# Swapping side chains on a minibinder against ScmD

The target was SynChlorMet cassette protein ScmD: MIKSEDKPVRNEMLVLREEFDDWAILFDPDTGEGFGLNPVSVFVWKHLDGQNTMTEITKKVLAHFDETPENAHDEINEFVENLLKKGYAGYET

The starting binder had 94 residues: SKEGQREVLEVIRQFVELMENAVGKLELTEEEEELLEALYNELITLLDELEAAINAGDDDAVLEIIDEIFEGKDAYKDAIYAARDEEAARENNQ

The site spanned target strands and loops from R17 to G36, offering the hydrophobic F20, W23, I25 and F27 alongside the charged R17, E19 and D21. Binder helices 1 and 3 lay against it. All structures, and every verdict on whether binding rose, fell or stayed level, were computed rather than measured.

## Q to H at position 5, V to F at position 8

The predicted outcome was a gain of affinity over the starting design. On binder helix 1, V8 had touched target E33 and G34; the larger F8 also reached I25 and F27, plausibly burying more hydrophobic surface. Binder H5 kept glutamine's hydrogen bond to the target's T31 backbone and added contact with G32. The mutant became the current lead.

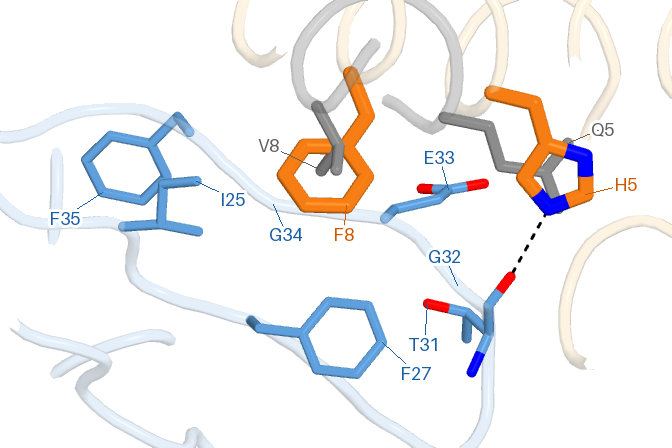
V to F at position 8 and Q to H at position 5 (old gray, new orange), with target I25, F27 and T31 to F35 in blue. Dashes in these pictures mark polar contacts in a single prediction; the text goes by what most predictions agree on, which may be fewer bonds.

## F to H at position 70, R to S at position 84

With these helix 3 swaps adopted, the target was expected to be held far more weakly. Binder F70 had rested on target R17 and F27, and binder R84 had paired with target D21. No reliable pose emerged, but a more polar ring and a lost charge could both have hurt.

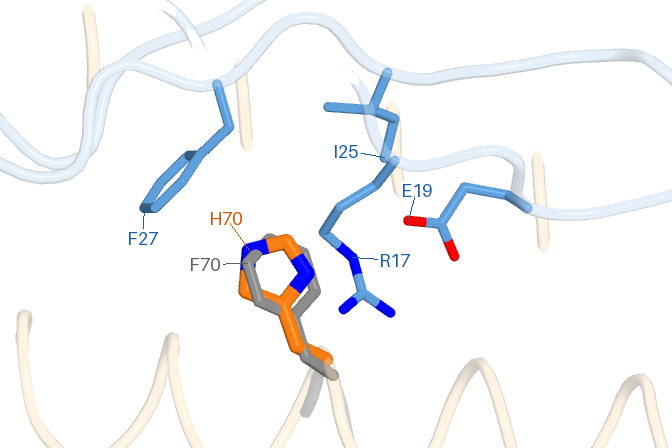
F to H at position 70, overlaid on the earlier pose near target R17 and F27.

## F to I at position 15, F to V at position 70

With both swaps present, the binder's modelled hold loosened sharply. Binder F15, on helix 1, had spanned target E19, W23, A24 and I25. The mutant could not be placed confidently; perhaps smaller, branched side chains could not cover what two flat rings had.

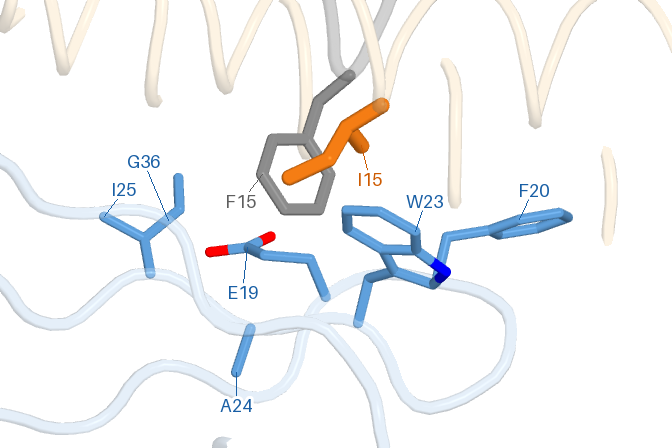
F to I at position 15, near target E19, W23, A24 and I25.

## V to L at position 11, Y to F at position 81

This mutant was predicted to associate far less readily than the current lead. Binder L11 reached beyond target F35 to I25 and G36, but binder F8 lost most of its contacts, suggesting crowding along helix 1. Binder F81 still met target F20 but lacked the hydroxyl for hydrogen bonding to the D21 backbone.

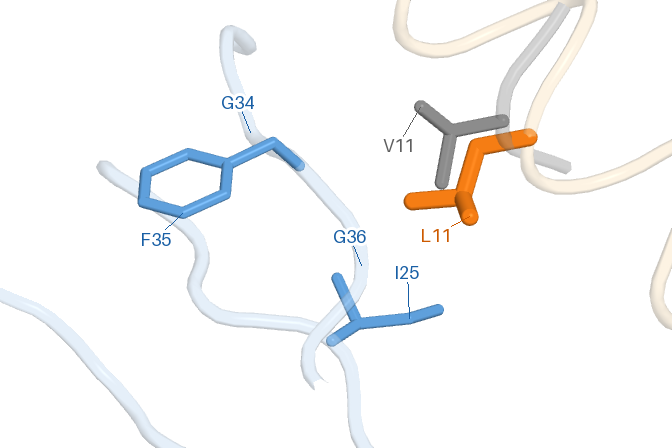
V to L at position 11, near target I25, F35 and G36.

## L to F at position 63, K to R at position 77

The prediction for this helix 3 pair was higher affinity. Binder L63 had only grazed a target loop, whereas F63 settled against D30, T31 and G32. Binder R77 kept lysine's contact with target F20 and added a hydrogen bond to the E18 backbone. Either could have helped, and both were carried forward.

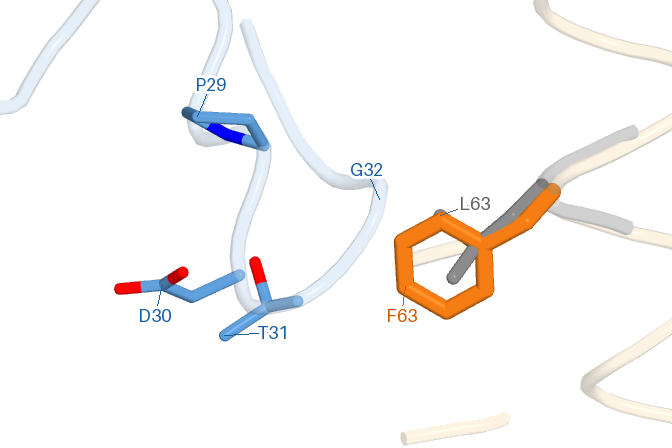
L to F at position 63, beside target P29 to G32.

## F to V at position 8, K to W at position 73

Adopting these swaps was predicted to leave the target much more weakly held. They removed the binder's ring over target I25 and F27 and its salt bridge to target E19. With no dependable pose, the blame could not be divided.

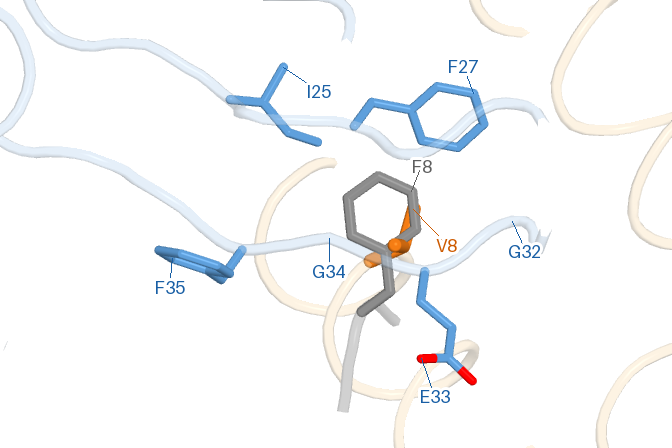
F to V at position 8, near target I25, F27, E33 and G34.

## F to H at position 63, F to M at position 70

Once these swaps were in, the computed grip slackened greatly. Binder H63 hydrogen bonded to the target's T31 backbone but gave up D30 and G32, while binder M70 kept target R17 and lost F27. The new polar bond apparently could not repay the lost packing.

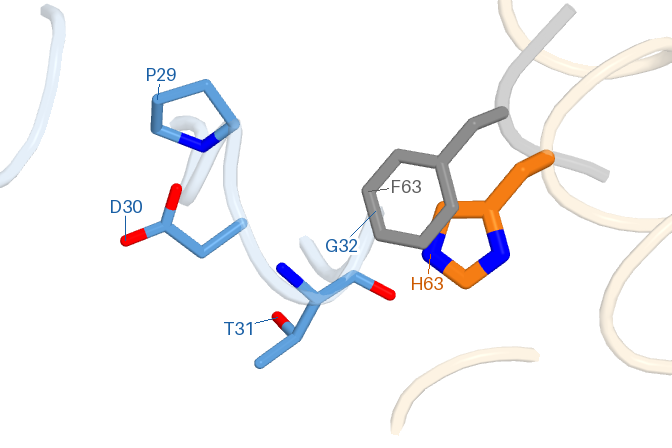
F to H at position 63, beside target P29 to G32.

## A to L at position 22

The mutant was expected to bind far less readily. Binder A22, on helix 1, had sat against target F20. Leucine may have been too bulky for that space, though the lack of a trustworthy pose left this uncertain.

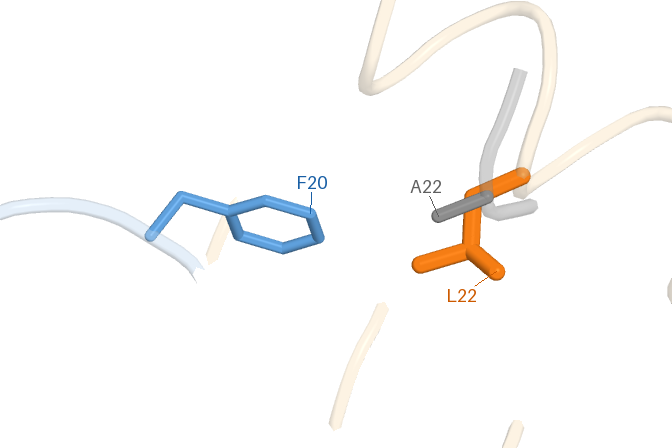
A to L at position 22, beside target F20.

## L to W at position 18, I to M at position 80

The computed result was a large loss of affinity. Binder L18 had touched target F20 and W23, and binder I80 had also met F20. The pose was unresolved, but tryptophan's bulk or methionine's different shape may have disturbed the packing around that ring.

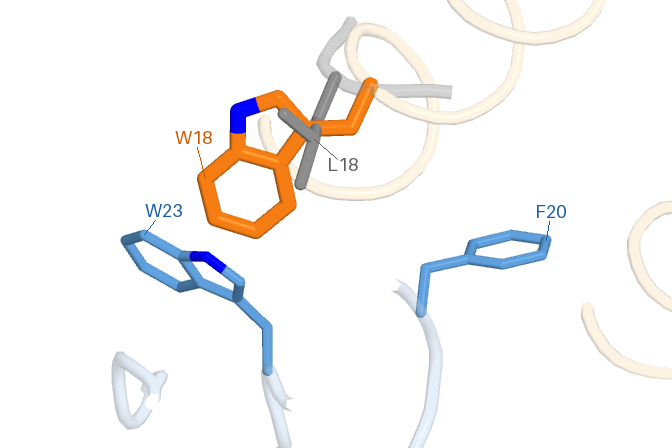
L to W at position 18, beside target F20 and W23.

## L to M at position 18

With this swap adopted, the target was predicted to be held more tightly. Binder M18 touched target F20 and W23 just as leucine had, so the contacts did not explain the gain. Its flexible, unbranched chain may have fitted the rings better. It joined the current lead.

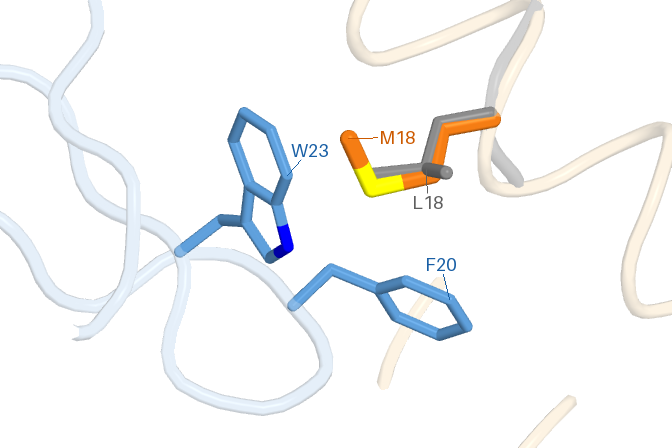
L to M at position 18, beside target F20 and W23.

## F to R at position 8, R to Y at position 84

Given these swaps, the modelled hold weakened severely, and no convincing pose was found. A charge replaced the binder ring facing hydrophobic target I25 and F27, and tyrosine could not keep the salt bridge to target D21. Either could have been costly.

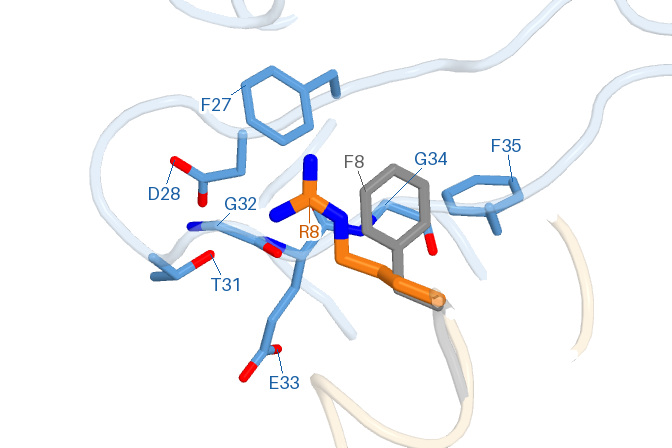
F to R at position 8, overlaid on the earlier pose near target F27, E33 and G34.

## M to A at position 18

This mutant was computed to associate less readily than the current lead. Binder A18 lost target W23 and only brushed F20, which also slipped away from binder R77. A methyl group seemed too short to span both target rings.

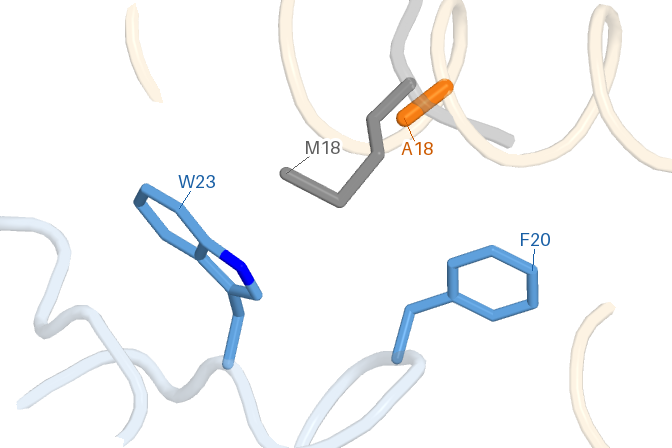
M to A at position 18, beside target F20 and W23.

## G to A at position 4, E to A at position 31

The predicted outcome was essentially unchanged affinity. Binder A4 gained packing against target E33, perhaps offset as binder S1 lost a hydrogen bond to that residue and binder H5 left target G32. Binder position 31, on helix 2, made no lasting contact either way. Neither swap was kept.

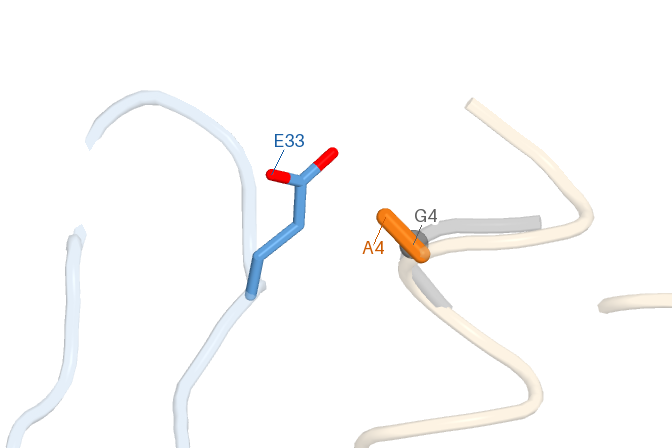
G to A at position 4, beside target E33.

## F to W at position 8, F to Y at position 70

Taking on both swaps left the target far more weakly held in the model. Binder W8 kept target E33 and G34 but lost I25 and F27, suggesting that the bigger ring fitted poorly. Binder Y70 retained phenylalanine's partners, while binder M18 and R77 lost target F20.

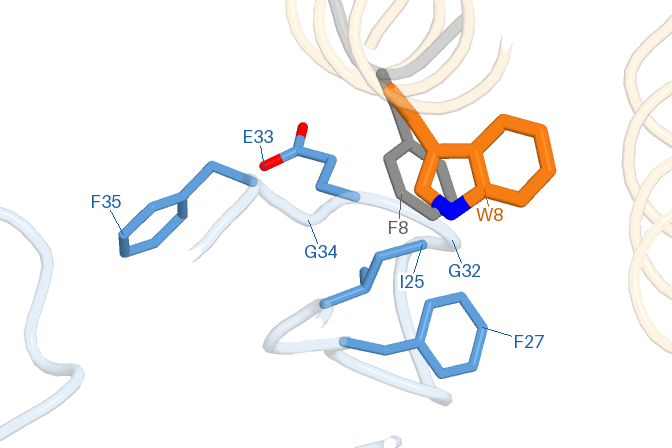
F to W at position 8, near target I25, F27, E33 and G34.

## K to Y at position 73, D to E at position 74

With this helix 3 pair present, the predicted hold loosened greatly. Binder Y73 touched target E19 without lysine's salt bridge. Binder E74, despite keeping its charge, lost aspartate's bridge to target R17, hinting that side chain length mattered there.

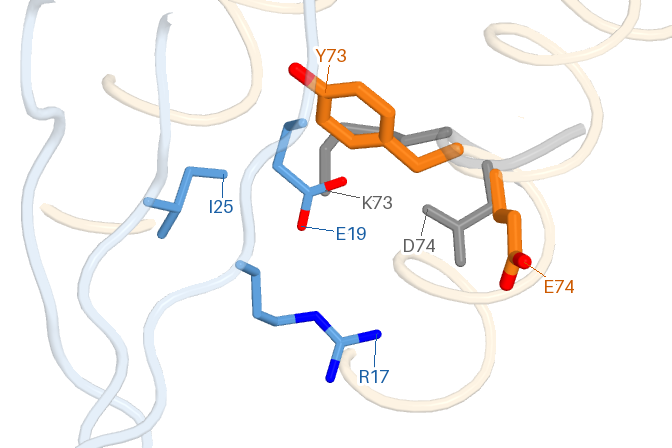
K to Y at position 73 and D to E at position 74, near target R17, E19 and I25.

## A to V at position 22, F to W at position 70

The mutant was predicted to engage the target much less readily. Binder V22 still met target F20, and binder W70 added target I25. However, binder F8, F15 and M18 each lost some packing, as though the extra bulk had shifted helix 1.

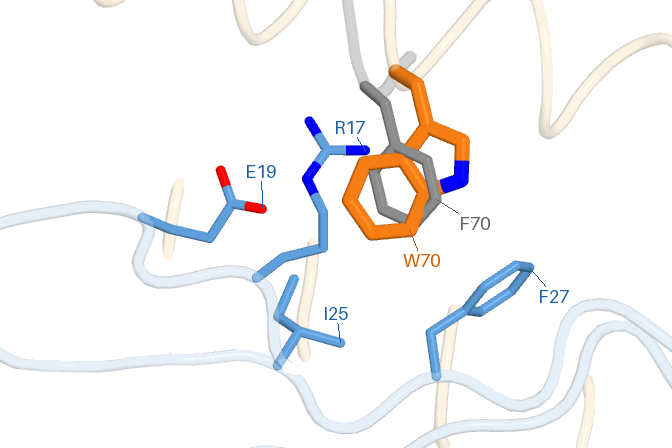
F to W at position 70, near target R17, I25 and F27.

## M to I at position 18, F to Y at position 70

The forecast was a steep drop in affinity. The branched binder I18 kept target F20 but lost W23. Binder Y70 again touched target R17 and F27, though its hydroxyl may have been unwelcome. Neither swap was tested alone.

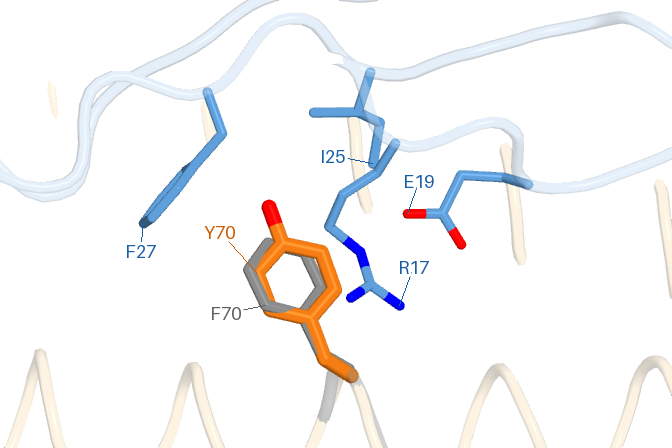
F to Y at position 70, near target R17 and F27.

## I to L at position 12, K to L at position 73

With both adopted, the target was expected to be held more tightly. Binder position 12, previously without stable contact, now grazed target I25, and binder L73 lightly touched target E19 and I25. Losing lysine sacrificed a salt bridge to target E19 but removed a like charge near target R17, possibly a worthwhile trade. Both swaps were kept.

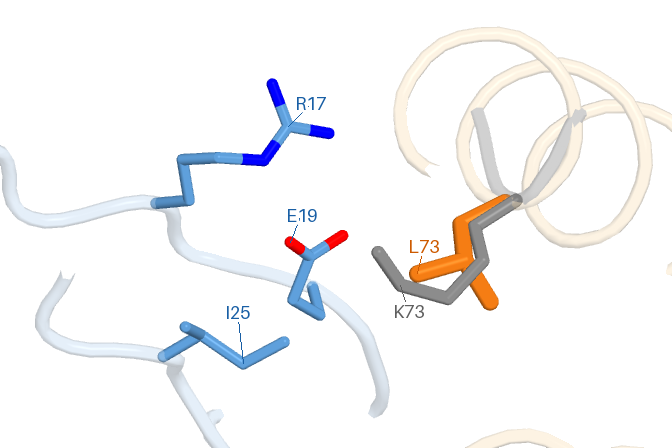
K to L at position 73, near target R17, E19 and I25.

## The final design

That mutant was the best overall, with predicted binding far stronger than at the start. It carried the new residues H5, F8, L12, M18, F63, L73 and R77.

Its sequence was: SKEGHREFLEVLRQFVEMMENAVGKLELTEEEEELLEALYNELITLLDELEAAINAGDDDAVFEIIDEIFEGLDAYRDAIYAARDEEAARENNQ

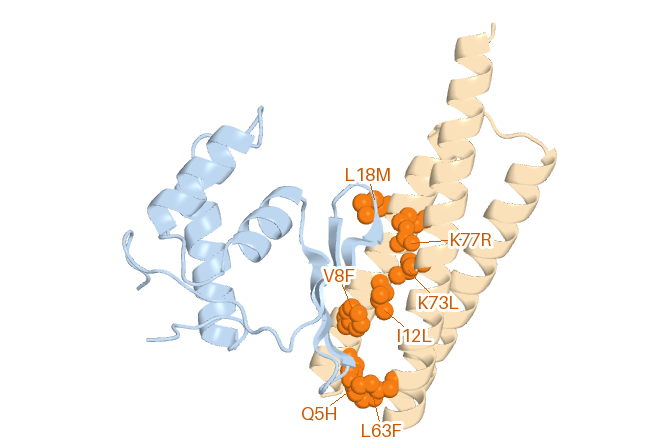
The final complex, with the target pale blue, the binder pale orange and the changed side chains as orange spheres.

## What ScmD wanted from a binder

The predictions favored closely fitted hydrophobic packing from helices 1 and 3. This meant phenylalanine at binder positions 8 and 70 around target F27, at 15 over target W23 to I25, and at 63 against target T31 and G32. Target F20 was best surrounded by the binder's flexible M18 and small A22, together with its M19, R77, I80 and Y81.

The favored polar links were salt bridges from binder D74 to target R17 and binder R84 to target D21, plus hydrogen bonds from binder H5 and Y81 to the target backbone. Between the opposite charges of target R17 and E19, neutral leucine suited binder position 73, at least alongside L12.

The predictions argued against leucine at binder position 22 and alanine at 18. Every mutant replacing binder F8, F15 or F70, even with another aromatic, or placing a ring at 73 also fared much worse, although each carried a second swap. Fit appeared to matter more than size, since added bulk often gained one contact while costing others.